# Shaping a minibinder against the antitoxin HigA

A tyrosine stands near the start of a helix on our target, offering a broad aromatic ring in a site otherwise rich in polar and positively charged side chains. The target is the bacterial addiction module antidote protein HigA, and its partner here is a helical minibinder of 63 residues.

The target sequence: MNKREIPLIHPGEILLEDWLKPLGISQYALAKAIDVPPRRINEIILGKRGISADTALRLGAFFNTDAQSWLNLQSHYDAETARIALAPTLAHIVPFRAAGTAASV

The starting binder: SIDEIVREGEKLGTKWAVDLLYDALAEAEDLGEEELAEELDEKIEEWIAKAEAEEEAAAARLQ

Computed backbone of the complex, before any changes:
Amino acid sequence: MNKREIPLIHPGEILLEDWLKPLGISQYALAKAIDVPPRRINEIILGKRGISADTALRLGAFFNTDAQSWLNLQSHYDAETARIALAPTLAHIVPFRAAGTAASV
Amino acid sequence: SIDEIVREGEKLGTKWAVDLLYDALAEAEDLGEEELAEELDEKIEEWIAKAEAEEEAAAARLQ
Repeated sequence: MNKREIPLIHPGEILLEDWLKPLGISQYALAKAIDVPPRRINEIILGKRGISADTALRLGAFFNTDAQSWLNLQSHYDAETARIALAPTLAHIVPFRAAGTAASV
Repeated sequence: SIDEIVREGEKLGTKWAVDLLYDALAEAEDLGEEELAEELDEKIEEWIAKAEAEEEAAAARLQ
């Protein structure tokens, strides 16, 4: 419940809904403008591919935005997706304890 | 269908048709429709070539 109060949004959805659609830019036109394969943009938009550092820099240059913002969106998505998938595994990991307390046995 | 995408592309412009074809390709791949995916790949190449020819013609008018 606390974990899913806000929908997890792929950075590609942000690219499509907040940038391409409002500006009237096609995926094909974006891909040509930033010199990447059109399939890469399509896969990002569909949530099948993440935004790499290379793509984030190209998007930042094209839209005159900070590439770090794209990387932050991607990093958040990756971390949250992984946390959900790893929840059972993480429950079994014992936190590291600094030395000293084991000697009291 | 591919025919519907081509008709819509002729109305909206070549770059938008390429977008629609890539969306359809992704769906065909998700559904395991390998023959349709191959047909869509071929159509995409055709329409990209069309888009590049249009850009080349426009650039030539500026010389």

Every structure and outcome we discuss is computed, and none has been confirmed by experiment.

That tyrosine is the target's Tyr28, and the binder meets it with Val18 from helix 2 and with Ile48 and Ala51 from helix 3. Helix 2 also runs past the target's loop from Gly24 to Ser26 and on toward its Pro38, Arg39, Asn42 and Lys48. All replacements are in the binder, and each variant is made from and compared with the running best, initially the starting design.

## 1. Asp19 to Leu

We begin with Asp19 to Leu, and predicted binding is greatly reduced. From helix 2, the aspartate rests against the target's Ser26 and Gln27 and hydrogen bonds to the backbone of Gln27 and Tyr28. A carboxylate suits the start of a helix, where backbone NH groups lack partners. Leucine cannot accept these bonds, which may be why the variant has no reliable placement.

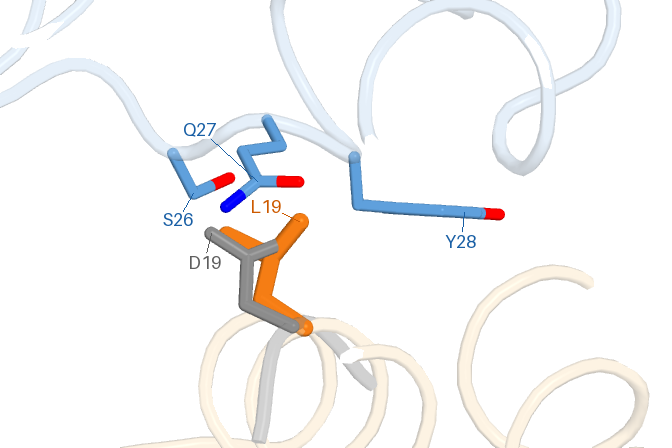
Asp19 to Leu, overlaid on the earlier pose, with the old side chain gray, the new one orange, and target residues Ser26, Gln27 and Tyr28 blue. Each close-up shows one of several predicted models, with close polar atoms joined by dashes; a bond that most other predictions lack is treated as absent in the text.

## 2. Ile48 to Leu and Glu52 to Trp

In helix 3, Ile48 to Leu together with Glu52 to Trp scores far below the running best. Ile48 lies against the target's Tyr28, while Glu52 only grazes Tyr28 and Lys32. Afterward, the binder's position is uncertain. Altered packing or the bulky indole could be responsible, and we cannot separate them.

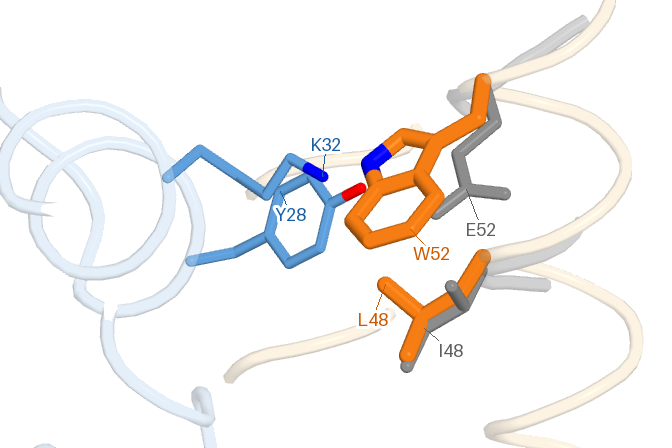
Ile48 to Leu and Glu52 to Trp, overlaid on the earlier pose beside the target's Tyr28 and Lys32.

## 3. Glu55 to His

Glu55 to His is strongly disfavored by the calculation. This helix 3 glutamate only brushes the target's Tyr28 and Lys32, yet with histidine no dependable complex emerges. Losing a negative charge near the lysine may matter, but such light contacts do not explain so large an effect.

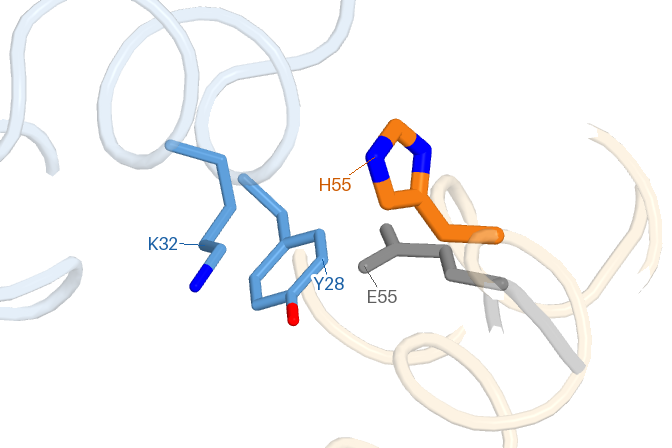
Glu55 to His, with the target's Tyr28 and Lys32.

## 4. Asp19 to Pro

With Asp19 to Pro, predicted affinity falls steeply. Proline's side chain cannot reproduce the aspartate's hydrogen bonds to the target backbone, and proline also tends to disrupt a helix. Either problem could account for the lack of a trustworthy pose.

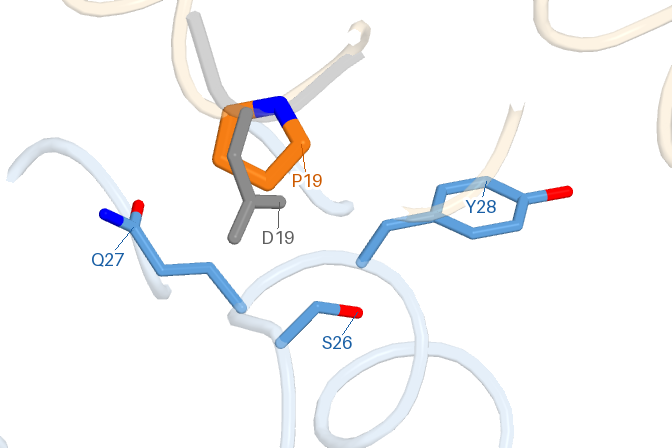
Asp19 to Pro, placed on the earlier pose near the target's Ser26, Gln27 and Tyr28.

## 5. Asp19 to Tyr and Glu29 to Trp

Combining Asp19 to Tyr with Glu29 to Trp is expected to hurt badly. Aromatic rings displace both the carboxylate that holds the target backbone and the one that forms a salt bridge with the target's Arg39. The binder can no longer be placed with confidence, and either replacement may contribute.

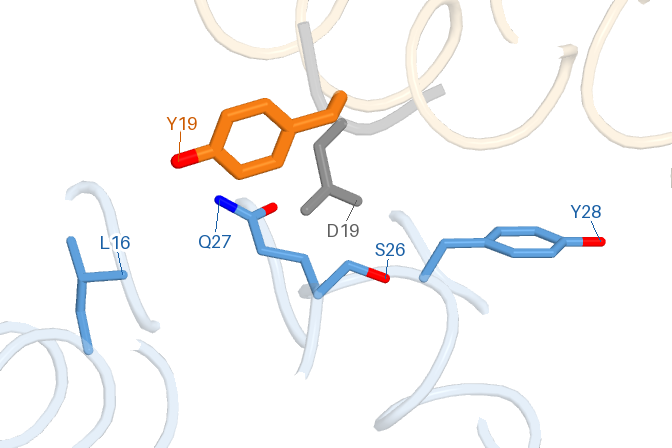
Asp19 to Tyr, with the target's Leu16, Ser26, Gln27 and Tyr28.

## 6. Val18 to Trp

Val18 to Trp scores far below the running best. The compact valine on helix 2 sits against the target's Tyr28. Tryptophan offers more hydrophobic surface but probably needs more room than this spot allows, although the resulting pose is too uncertain to show it.

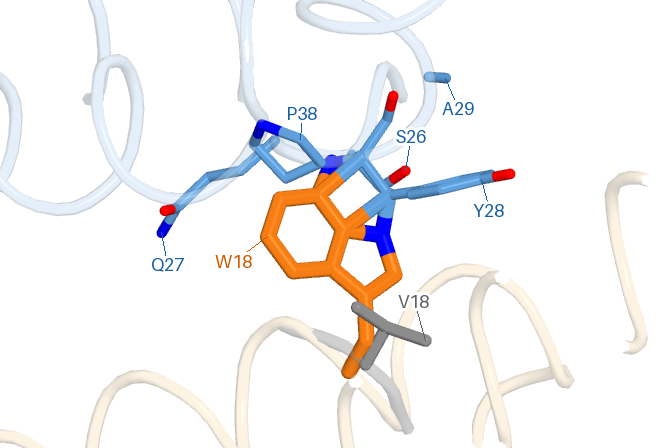
Val18 to Trp among the target's Ser26, Gln27, Tyr28, Ala29 and Pro38.

## 7. Asp19 to Gln

Next comes Asp19 to Gln, and predicted binding is reduced. Glutamine can accept hydrogen bonds, but it is neutral and longer than aspartate, and the variant finds no convincing position. Polarity alone seems insufficient for the target backbone at Gln27 and Tyr28.

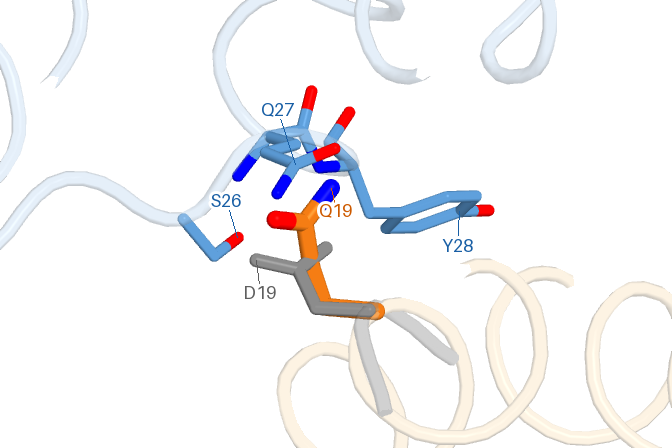
Asp19 to Gln, superimposed on the earlier pose with the target's Ser26, Gln27 and Tyr28.

## 8. Asp19 to Pro and Asp23 to Ser

The pairing of Asp19 to Pro and Asp23 to Ser is heavily disfavored by the calculation. Asp23, a turn along helix 2 from Asp19, hydrogen bonds to the target's Asn42. Without a reliable pose, we cannot say whether serine does too. The proline causes a large drop by itself, so we learn little about the serine.

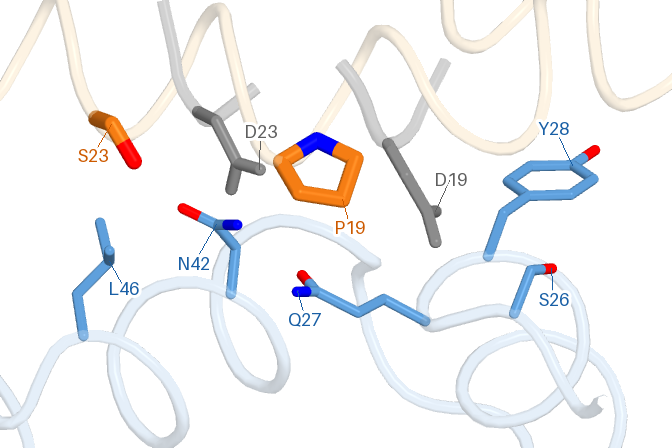
Asp19 to Pro and Asp23 to Ser, with the target's Ser26, Gln27, Tyr28, Asn42 and Leu46.

## 9. Asp23 to Thr

With Asp23 to Thr, predicted affinity rises. Both side chains hydrogen bond to the target's Asn42, so the contacts alone do not explain the gain. Perhaps a neutral hydroxyl keeps the bond while costing less than a carboxylate to draw out of water. We carry Thr23 forward in the new running best.

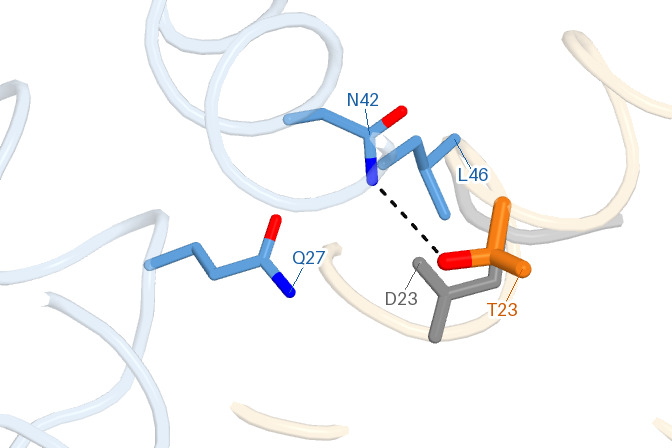
Asp23 to Thr, with the target's Gln27, Asn42 and Leu46.

## 10. Glu55 to Tyr

Glu55 to Tyr is expected to hurt. In the current running best, Glu55 lies against the target's Lys32 and forms a salt bridge with it. Tyrosine keeps the packing but loses the charge pairing, which suggests that the negative charge is useful here.

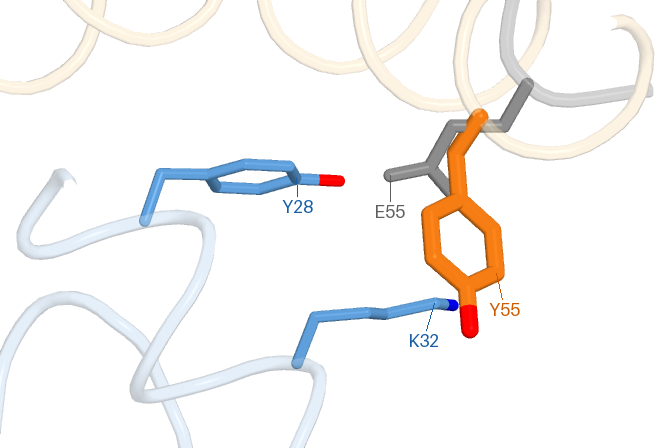
Glu55 to Tyr beside the target's Tyr28 and Lys32.

## 11. Tyr22 to Trp

Change Tyr22 to Trp, and predicted binding is sharply reduced. This helix 2 tyrosine covers the target's Pro38, Arg39 and Asn42, whereas the tryptophan variant has no well-defined placement. Being aromatic is apparently not enough, and the larger ring system may fit this patch poorly.

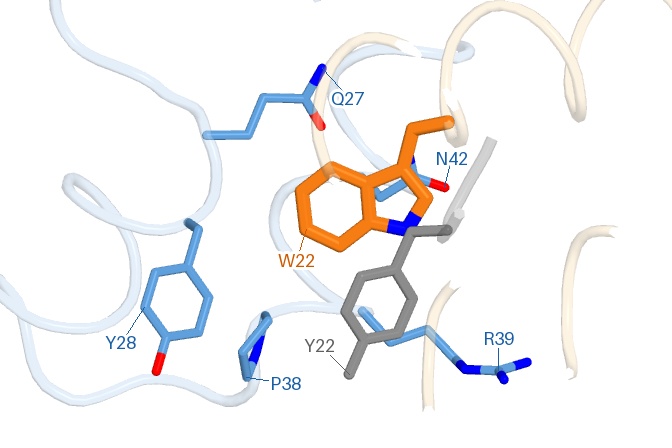
Tyr22 to Trp, with the target's Gln27, Tyr28, Pro38, Arg39 and Asn42.

## 12. Tyr22 to Lys

At the same position, Tyr22 to Lys scores far below the running best. A ring resting on the target's Pro38, Arg39 and Asn42 gives way to a flexible, positively charged chain. Repulsion from Arg39 is a plausible cause, though we have no dependable structure in which to check it.

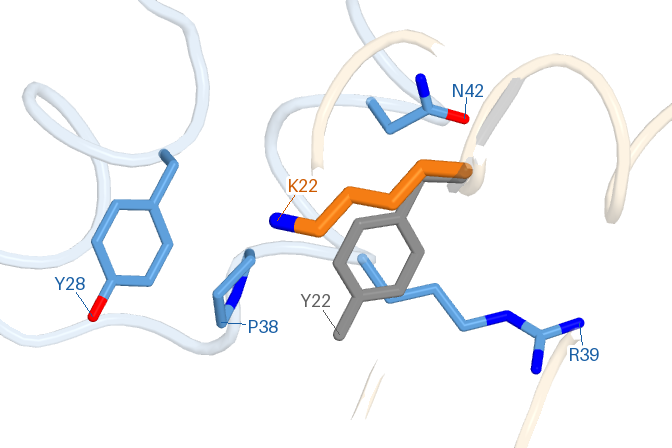
Tyr22 to Lys, overlaid on the earlier pose with the target's Tyr28, Pro38, Arg39 and Asn42.

## 13. Asp19 to Glu and Leu25 to Ser

When Asp19 to Glu accompanies Leu25 to Ser, predicted affinity falls a long way, and the pose becomes unreliable. Glutamate preserves the charge, but its extra carbon may misplace the carboxylate against the target backbone. Leu25 only skims the target's Arg39, yet serine could destabilize helix 2. We cannot assign the loss to either replacement.

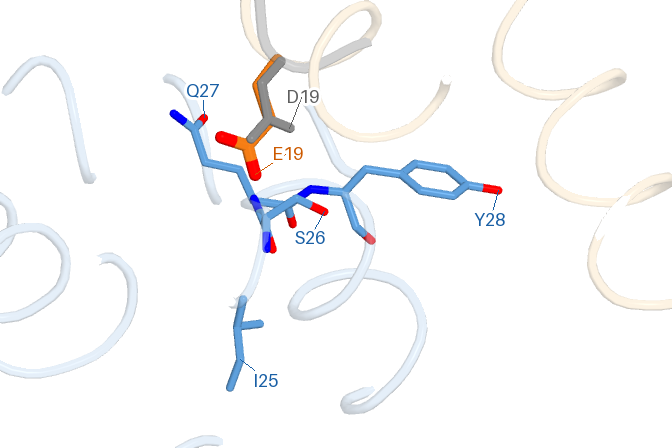
Asp19 to Glu, set on the earlier pose with the target's Ile25, Ser26, Gln27 and Tyr28.

## 14. Asp19 to Pro and Ala26 to Val

Asp19 to Pro, now with Ala26 to Val, is expected to hurt severely. In the running best, Ala26 on helix 2 makes only glancing contact with the target's Asn42, Leu46 and Lys48. The variant's placement is doubtful, as it is whenever proline removes the Asp19 hydrogen bonds, so the valine's own effect stays unknown.

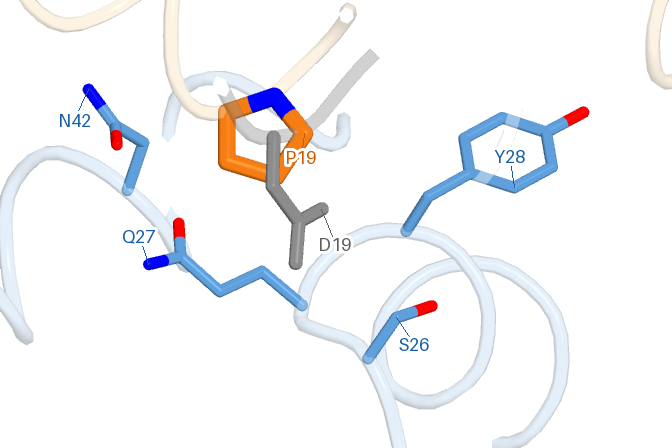
Asp19 to Pro, with the target's Ser26, Gln27, Tyr28 and Asn42.

## 15. Glu55 to Gly

Glu55 to Gly is disfavored by the calculation. The packing and salt bridge with the target's Lys32 disappear, and glycine makes no consistent contact in their place. It may also loosen helix 3. Histidine, tyrosine and glycine all lack the negative charge, a likely common thread in their results.

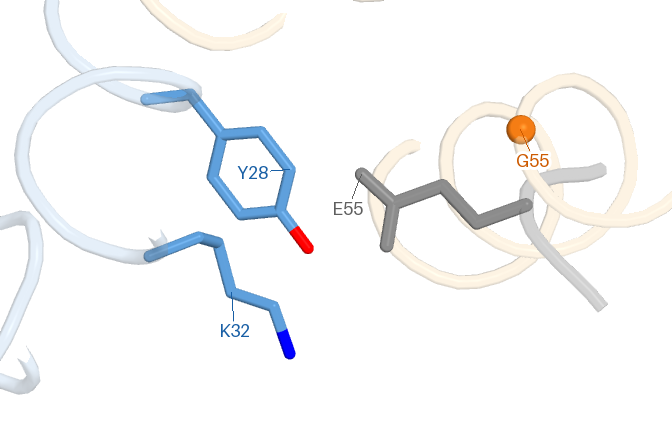
Glu55 to Gly near the target's Tyr28 and Lys32.

## 16. Lys15 to Gly

Lys15 to Gly scores above the running best. The lysine on helix 2 leans on the target's Ser26 and Tyr28, while glycine hardly reaches them, so added contact cannot be the reason. Removing a positive charge from a binder facing a positively charged site is one possibility. Gly15 joins Thr23 in the running best.

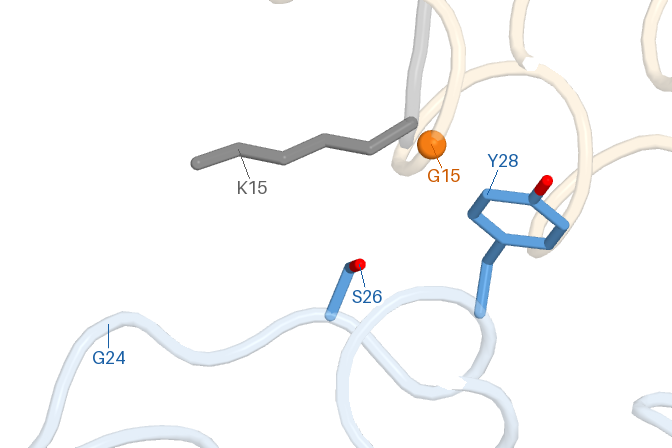
Lys15 to Gly, with the target's Gly24, Ser26 and Tyr28.

## 17. Ala51 to Val

For Ala51 to Val, predicted binding is reduced. Both residues meet the target's Tyr28 from helix 3, so the contact survives. We can only infer that branched valine crowds the ring, or that it sits less comfortably in a helix than alanine does.

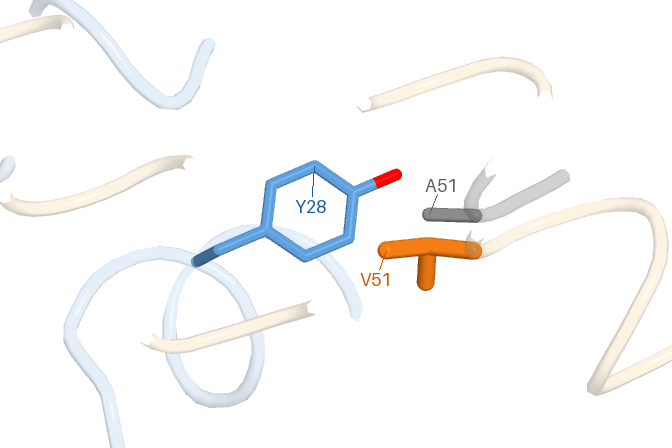
Ala51 to Val next to the target's Tyr28.

## 18. Gly15 to Gln and Tyr22 to Leu

Together, Gly15 to Gln and Tyr22 to Leu are favored by the calculation. Where glycine makes scant contact, glutamine hydrogen bonds to the target's Ser26 and rests against Ser26 and Tyr28, without restoring a positive charge. Leucine covers the target's Pro38, Arg39 and Asn42, as tyrosine does. Elsewhere, the binder's Glu55 gains a hydrogen bond to the target's Tyr28.

The new bonds may explain the gain, or leucine may fit its patch more neatly, but neither replacement is tested alone. Both enter the running best, alongside Thr23.

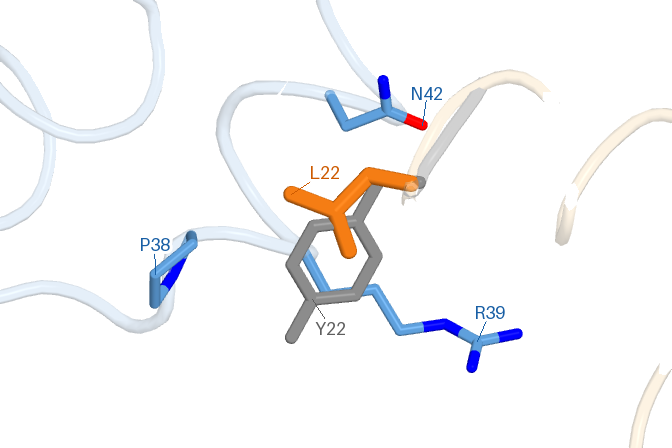
Tyr22 to Leu, with the target's Pro38, Arg39 and Asn42.

## 19. Leu22 to Val

With Leu22 to Val, predicted affinity falls sharply. Valine retains contact with the target's Asn42 but loses Pro38 and Arg39, presumably because it is too short to span the patch. The binder's Ile48 also loses its packing against the target's Tyr28, hinting at a wider shift. A new salt bridge between the binder's Asp41 and the target's Arg39 evidently does not compensate, and we keep Leu22.

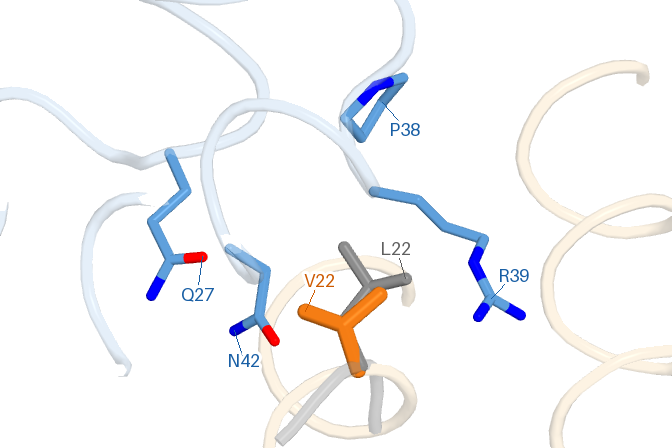
Leu22 to Val, with the target's Gln27, Pro38, Arg39 and Asn42.

## What HigA wants from a binder

The best design overall is variant 18, which scores far above the starting design. It differs from the start by Lys15 to Gln, Tyr22 to Leu and Asp23 to Thr, and its modelled interface is a confident one.

Its sequence: SIDEIVREGEKLGTQWAVDLLLTALAEAEDLGEEELAEELDEKIEEWIAKAEAEEEAAAARLQ

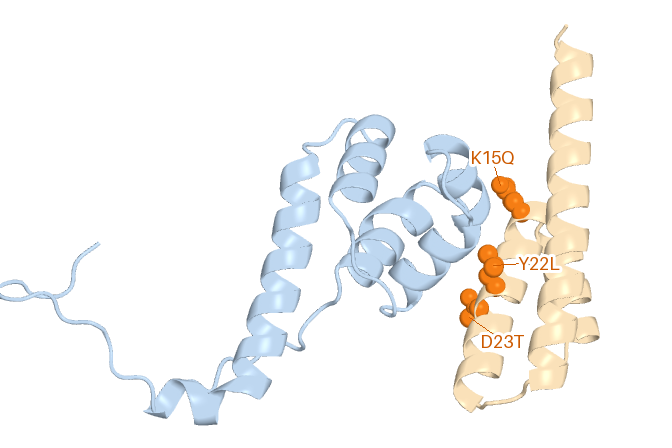
The whole final complex, with the target pale blue, the binder pale orange, and side chains that differ from the start as orange spheres.

The predictions most consistently favor aspartate at binder position 19, where a short carboxylate meets the target backbone at Gln27 and Tyr28. Every variant that replaces it scores lower. At position 22, they favor an uncharged side chain that spans the target's Pro38, Arg39 and Asn42. Leucine and tyrosine both do so, while valine, tryptophan and lysine are strongly disfavored.

On either side, the preferred binder residues are neutral and polar: Thr23 bonds to the target's Asn42, and Gln15 to its Ser26. The evidence for glutamine comes only in combination with Leu22, but even glycine scores above lysine at position 15.

Around the target's Tyr28, the calculation favors the compact hydrophobic set of binder residues Val18, Ile48 and Ala51, and it disfavors the larger side chains tried at 18 and 51. It also prefers glutamate at 55, within reach of the target's Tyr28 and Lys32.

The rest of the interface is present in the model but never tested by single replacements. The binder's Trp16 lies over the target's loop from Gly24 to Ser26, and its Ala26 meets the target's Lys48. Its Glu29, Asp30 and Glu52 pair with the target's Arg39, Lys48 and Lys32, respectively.

Taken together, the predictions favor keeping the aspartate on the target backbone, sizing hydrophobic side chains closely, and facing the target's positive charges with acidic residues. They argue against proline at binder position 19, lysine at 15 or 22, and added bulk around the target's tyrosine.